User: The target is a bacterial two-component system response regulator.

Target sequence: MSAKEKTILIVDDELEVSELFSEMLTLVGFQVRSSHHYQHAIESINTSPPDGIVLDVMMPETSGLEVLNFVRKHPIYRDIPVVIVSSKGFPVDIDNGVKAGANIYLTKPVSFPDLTRAVQNALQASR

Starting minibinder: MKLFYPENIEDLIRSRADKRRYMRLMLRNAREFKREIRARGATEEDLRDLRDYLSYRAYVSELV

Co-folded model of the target and the binder:
């Protein structure tokens, strides 16, 4: 089964970073959608649930962890794999992301092999 | 054609506006490079160069 059948939602407020991650994931065969703030991300998930989410927790005016909380508390979406990407890499930040239910936590800058491998691994671990 | 690596990028990017400008230039360059290697037949070196460029652009994206 080709990776073209899997859709990844990128949630990141920086358009150029979102485009960059989209290029990385598209190159390995994923379909990619983007949301640039919390409300749009929730609407996108409700309209068409993705197979995985790449989430930047450092968004203005809201914690990106609120997107993760929404997903994990939802009876239908709670098992969607979530990969956090964040400029915050202190152990407490990583612990908070994992405690909130993230499958993988990556510290920016995120290289091509690290991002693509993390997303692929998160999807494979999901049943 | 060659992938564009700006000299002294850390000195050139002093604001988010600078970052956006260079990120867009590098995106355009990457698209042109992809078009070229598709037309002439991509080598393994071309594919590696493209992936390395993505990682470089990720580094630049965090300078501000």
């Amino acid at each position: 089964m080709s990776a073209k059948e899997k859709t990844i939602l990128i949630v990141d407020d920086e358009l150029e970073v979102s485009e960059l991650f989209s290029e990385m994931l598209t190159l390995v065969g994923f379909q990619v959608r983007s949301s640039h703030h919390y409300q749009h991300a929730i609407e996108s998930i409700n309209t068409s649930p993705p197979d995985g989410i790449v989430l930047d927790v450092m968004m203005p005016e809201t914690s990106g962890l609120e997107v993760l909380n929404f997903v994990r508390k939802h009876p239908i979406y709670r098992d969607i794999p979530v990969v956090i990407v964040s400029s915050k890499g202190f152990p407490v930040d990583i612990d908070n992301g994992v405690k909130a239910g993230a499958n993988i936590y990556l510290t920016k800058p995120v290289s091509f092999p690290d991002l693509t491998r993390a997303v692929q691994n998160a999807l494979q671990a999901s049943r | 054609m060659k992938l564009f690596y700006p000299e002294n990028i850390e000195d050139l990017i002093r604001s988010r506006a600078d970052k956006r400008r260079y990120m867009r230039l590098m995106l355009r360059n990457a698209r042109e490079f992809k078009r070229e290697i598709r037309a002439r037949g991509a080598t393994e070196e071309d594919l590696r160069d493209l992936r390395d460029y993505l990682s470089y652009r990720a580094y630049v994206s965090e300078l501000v």

Structures and binding effects here are computed estimates, with no experimental test behind them. What does p.Ala58Trp do to the binder?

Advisor: It is predicted to impair binding severely. Ala58, in the binder's second helix, only grazes the target's Leu20, Met24, Pro109 and Val110. With tryptophan, no reliable binding position emerges, which suggests too little room for its large ring.

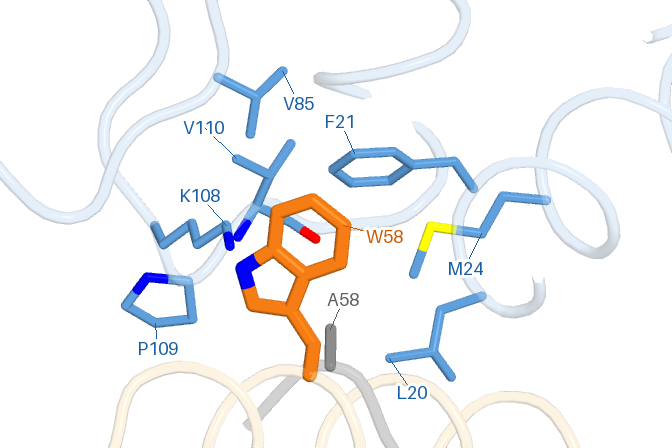
Close-up of p.Ala58Trp, with the old side chain gray, the new one orange and target residues, including Leu20, Met24, Pro109 and Val110, blue. These views use one predicted model apiece and draw its polar contacts as dashes; the text counts only contacts that most of the models share.

User: What about p.Arg57His, next door?

Advisor: Predicted binding is about the same. Histidine keeps arginine's packing on target Leu20 but loses its salt bridge to target Glu23. Binder Arg31 picks up that glutamate, which may compensate. The starting design remains the current lead.

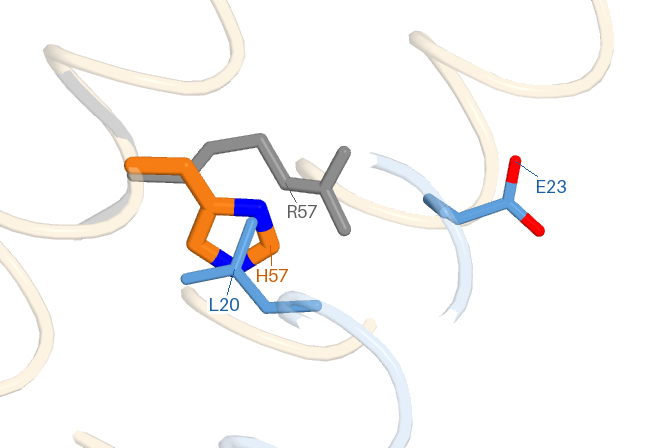
p.Arg57His with target Leu20 and Glu23.

User: And p.Arg31Leu, in the first helix?

Advisor: It is roughly level by the score. Leucine gives up the salt bridge to target Glu19 and finds no lasting contact, while binder Arg24 loses its bridge to target Glu16. These charge pairs appear dispensable here.

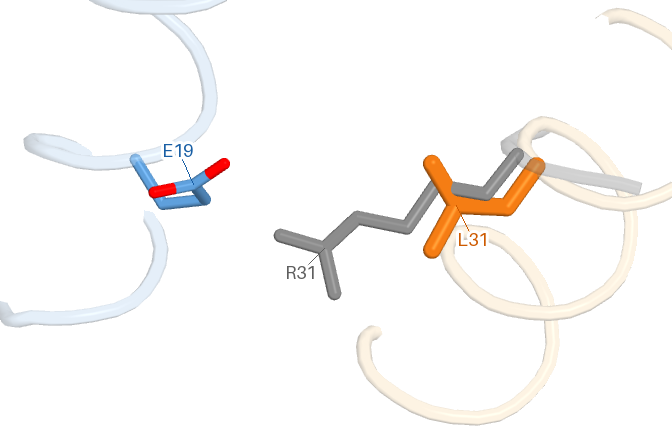
p.Arg31Leu with target Glu19.

User: How does p.Ser61Met fare?

Advisor: This mutant is predicted to bind more tightly and becomes the current lead. Ser61, near the end of the second helix, only brushes target Val17, whereas methionine rests against the target's Glu16, Val17 and Leu20. Its longer reach probably fills unused space, outweighing contacts lost by the binder's Lys19, Arg20 and Met23.

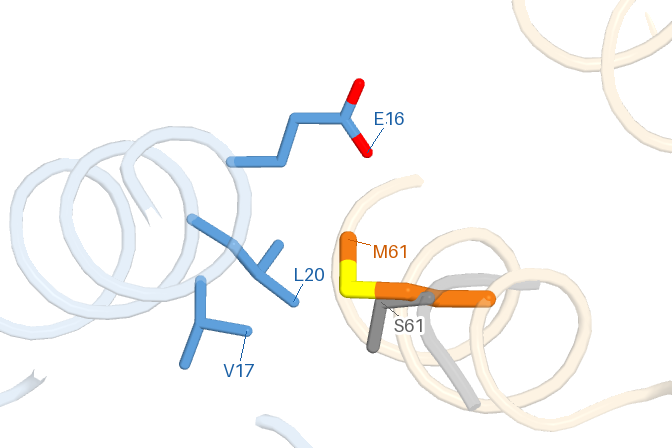
p.Ser61Met with target Glu16, Val17 and Leu20.

User: What happens if p.Leu54Phe is added?

Advisor: It is expected to hurt badly. Leu54, in the second helix, lies against the target's Leu20, Glu23 and Met24. Phenylalanine keeps these and also reaches target Leu27 and Phe112, so the contacts do not explain the drop.

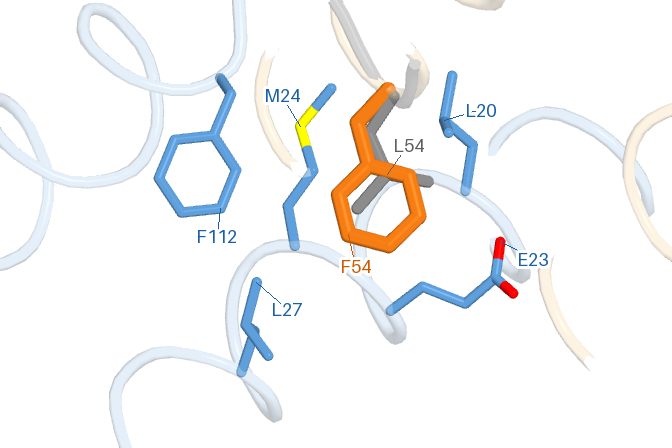
p.Leu54Phe with target Leu20, Glu23, Met24, Leu27 and Phe112.

User: What does p.Lys34Arg do?

Advisor: The mutation is predicted to weaken binding. In the current lead, Lys34 of the first helix forms a salt bridge with target Glu23. Arginine loses it and merely skims target Thr26 and Leu27. Keeping the positive charge seems insufficient when the side chain settles elsewhere.

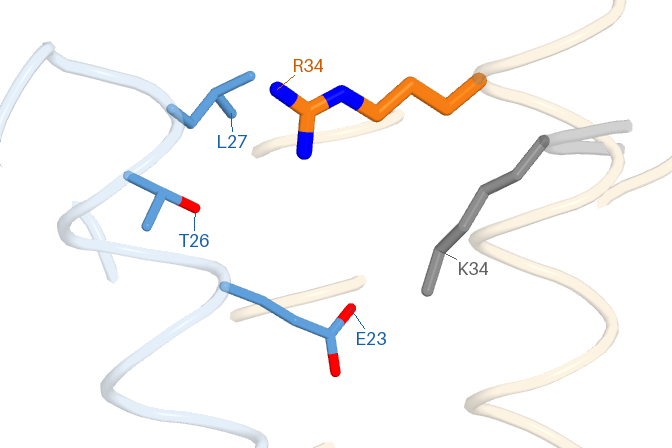
p.Lys34Arg with target Glu23, Thr26 and Leu27.

User: And p.Ser55Arg?

Advisor: This mutant is far inferior by the score. Ser55, in the second helix, sits against target Ser111 and hydrogen-bonds to the backbone of target Phe112. With arginine, the complex cannot be modeled with confidence. Such a close approach to the backbone probably requires a small side chain.

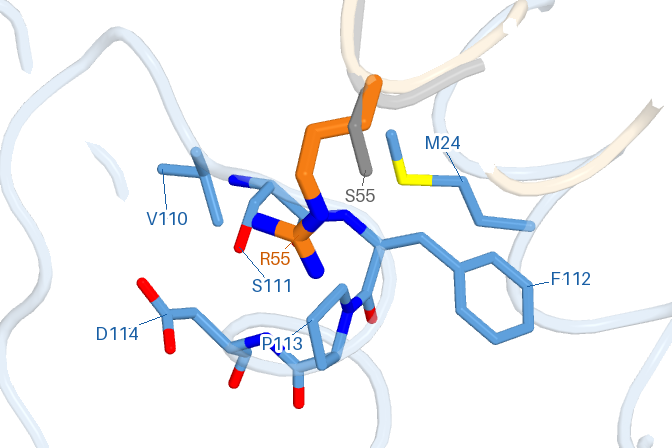
p.Ser55Arg laid onto the earlier design's pose, with target residues including Ser111, Phe112 and Pro113.

User: Does p.Leu25Glu matter?

Advisor: Predicted binding hardly changes, and Leu25 stays. Neither residue at this first-helix position makes steady contact with the target, which likely explains the tolerance.

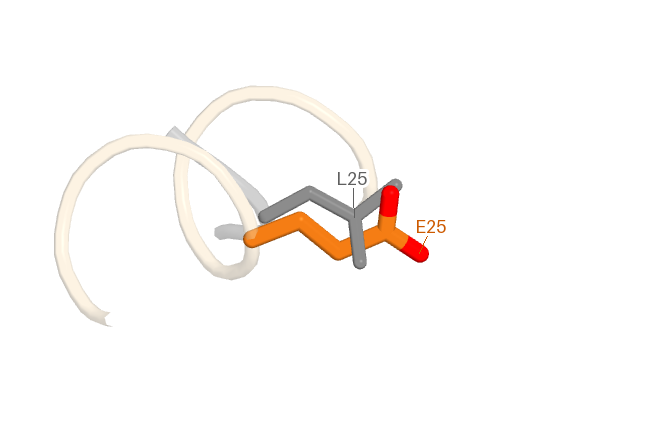
p.Leu25Glu, with no target residue close enough to draw.

User: What about p.Arg51Val?

Advisor: It is predicted to bind much more weakly. Valine, like arginine at this second-helix position, leans on target Phe112. Elsewhere, binder Leu54 loses target Leu20, while binder Arg16 gains a salt bridge to target Glu14. Valine's branched shape may disturb nearby packing, but the contacts offer no clear cause.

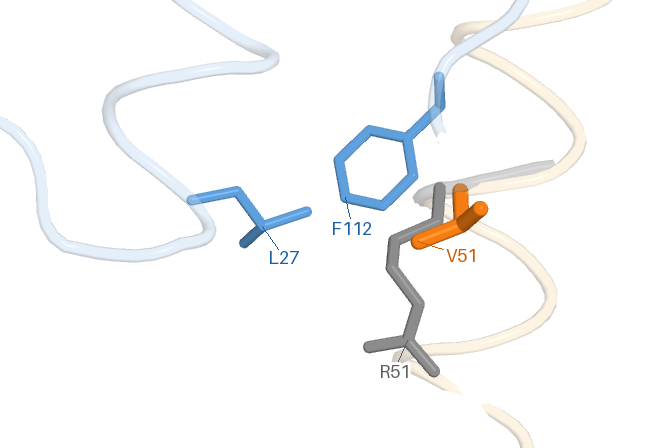
p.Arg51Val with target Leu27 and Phe112.

User: How does p.Ser55Glu compare?

Advisor: It is expected to hurt greatly. Serine's fit against target Ser111 and its hydrogen bond to target Phe112 give way to an uncertain binding arrangement. Since both charges fare poorly, size or loss of the hydroxyl is the likelier problem.

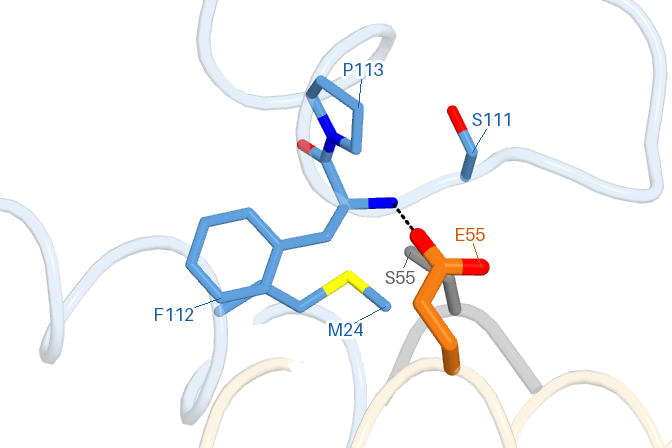
p.Ser55Glu with target Met24, Ser111, Phe112 and Pro113.

User: And p.Leu54Lys?

Advisor: Binding is predicted to weaken sharply, with no dependable placement of the binder. Although target Glu23 is nearby, leucine also covers target Leu20 and Met24, and burying a charge against these nonpolar residues is probably costly.

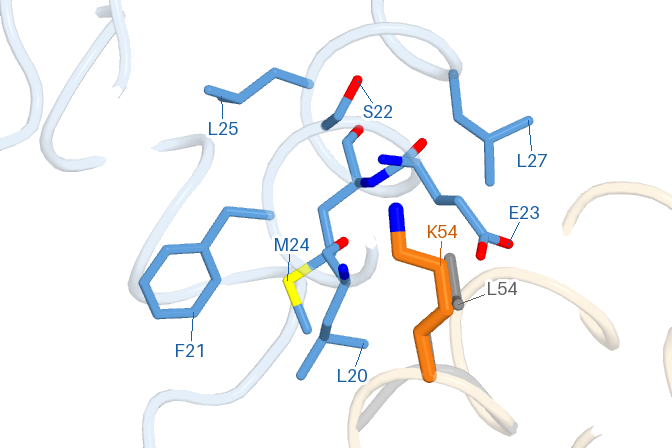
p.Leu54Lys laid onto the earlier design's pose, with target residues including Leu20, Glu23 and Met24.

User: What does p.Arg51Gly do?

Advisor: It scores about the same as the current lead and is not kept. Arginine's packing on target Phe112 dwindles to glancing contact with that residue and target Leu27. The arginine thus seems inessential, and valine's penalty probably comes from something valine introduces.

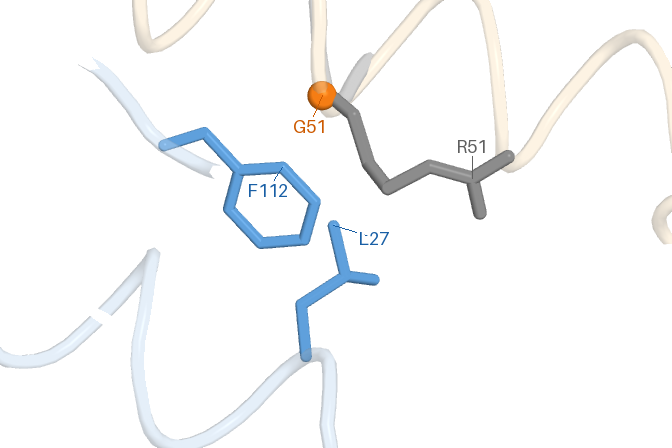
p.Arg51Gly with target Leu27 and Phe112.

User: What about p.Lys34Gln?

Advisor: This is predicted to impair binding greatly. Neutral glutamine loses the salt bridge to target Glu23 and holds no steady contact. Binder Leu54 and Met61 also slip off target Leu20, so the lysine may help seat the wider interface.

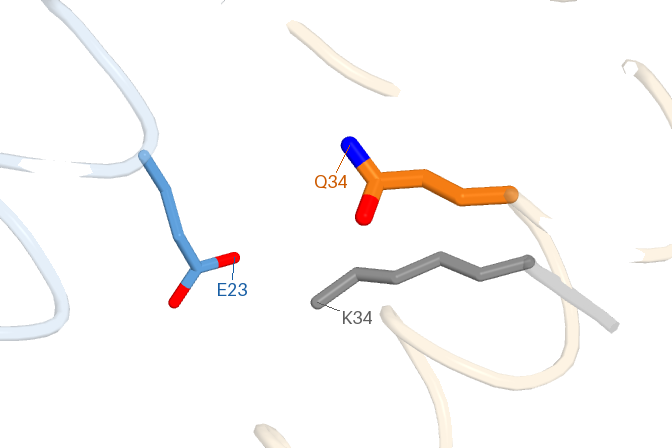
p.Lys34Gln with target Glu23.

User: How does p.Arg57Met fare?

Advisor: It is predicted to strengthen binding and joins p.Ser61Met in the current lead. Methionine keeps the packing on target Leu20 and drops the salt bridge to target Glu23. Binder Lys19 regains its bridge to target Glu14, and binder Arg20 and Met23 return to target Glu16 as Met61 leaves it. Histidine also dropped the Glu23 bridge, without benefit in the starting design, so a flexible nonpolar chain may suit Leu20 better.

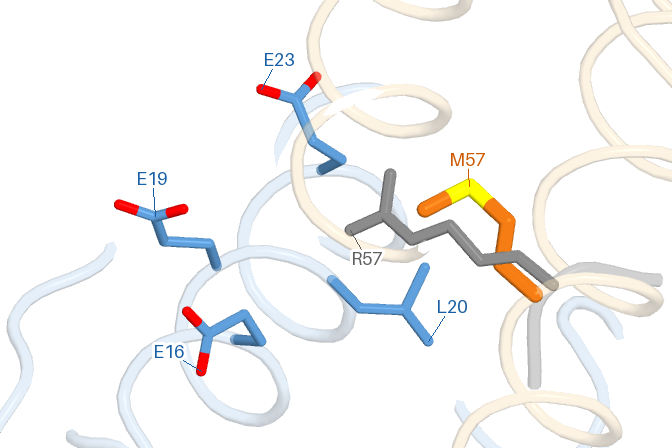
p.Arg57Met with target Glu16, Glu19, Leu20 and Glu23.

User: What does p.Leu54Phe do in this background?

Advisor: It now makes little predicted difference, and leucine stays. Leucine already contacts the target's Leu20, Glu23, Met24 and Phe112, and phenylalanine adds target Leu27. The ring has the same partners as before, so the contacts leave unexplained why it is tolerated alongside binder Met57.

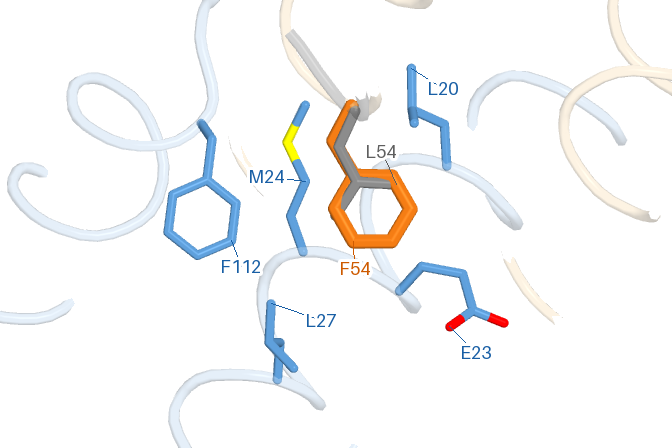
p.Leu54Phe with target Leu20, Glu23, Met24, Leu27 and Phe112.

User: And p.Lys34Ser?

Advisor: The mutant is inferior by the score. Short, uncharged serine cannot replace the salt bridge to target Glu23, and binder Arg24 stops packing on target Glu16. Arginine, glutamine and serine all lose lysine's bridge, making that the likely shared cause.

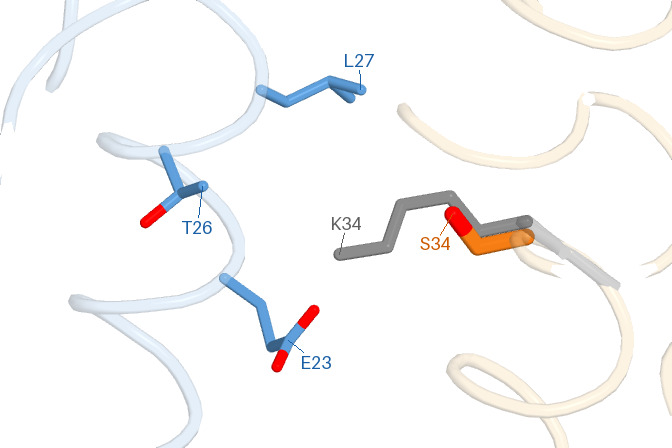
p.Lys34Ser with target Glu23, Thr26 and Leu27.

User: What happens with p.Met61Glu?

Advisor: Predicted binding is about unchanged, and methionine stays. Here it contacts the target's Val17, Leu20 and Phe21. Glutamate keeps only Val17 and approaches the like-charged target Glu14, which loses its bridge to binder Lys19. The contacts do not explain this tolerance, though reaching Val17 may be what counts.

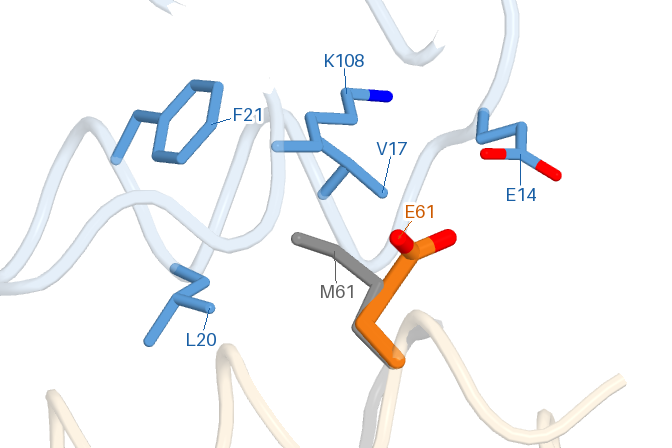
p.Met61Glu with target residues including Glu14, Val17, Leu20 and Phe21.

User: And p.Leu25Glu on the current lead?

Advisor: Again it is expected neither to help nor to hurt, and it is not kept. Neither side chain engages the target steadily, and binder Met61 loses target Leu20 at no evident cost.

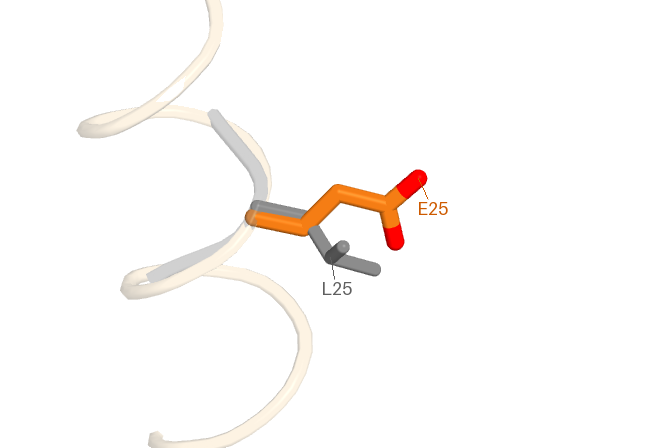
p.Leu25Glu, with no target residue within drawing range.

User: Which design is best overall, and what does this target want?

Advisor: The best is p.Arg57Met/p.Ser61Met, predicted to bind much more tightly than the start, with a confidently modeled interface.

Its sequence: MKLFYPENIEDLIRSRADKRRYMRLMLRNAREFKREIRARGATEEDLRDLRDYLSYMAYVMELV

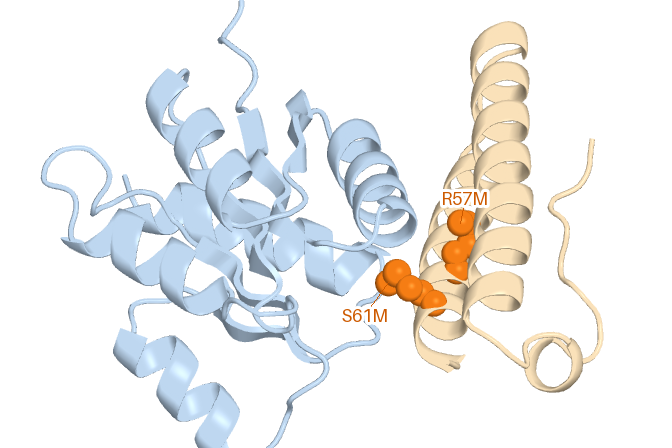
The whole final complex, with the target pale blue, the binder pale orange and side chains that differ from the start as orange spheres.

The predictions favor a second helix that covers the target's nonpolar Val17, Leu20, Phe21, Met24 and Phe112. On the binder, that means leucine at 54, methionine at 57 and a side chain at 61 long enough to reach target Val17, with glutamate doing about as well as methionine. Between them, they favor small residues: Ser55, which hydrogen-bonds to the target's backbone, and Ala58.

On the first helix, they favor Lys34 paired with target Glu23. The binder's Arg16, Lys19, Arg24 and Arg31 also form modeled salt bridges to the target's acidic patch, though Arg31 is replaceable in the starting design. Binder Glu62 meets the target's Ser87, Lys108 and Pro109, but no mutant probes its importance. Binder position 25 appears to matter little.

The predictions argue against bulk at binder position 58, long charged side chains at 55, lysine at 54, valine at 51 and replacing Lys34, even with arginine. Phenylalanine at 54 is neutral at best, so extra contacts alone do not ensure tighter predicted binding.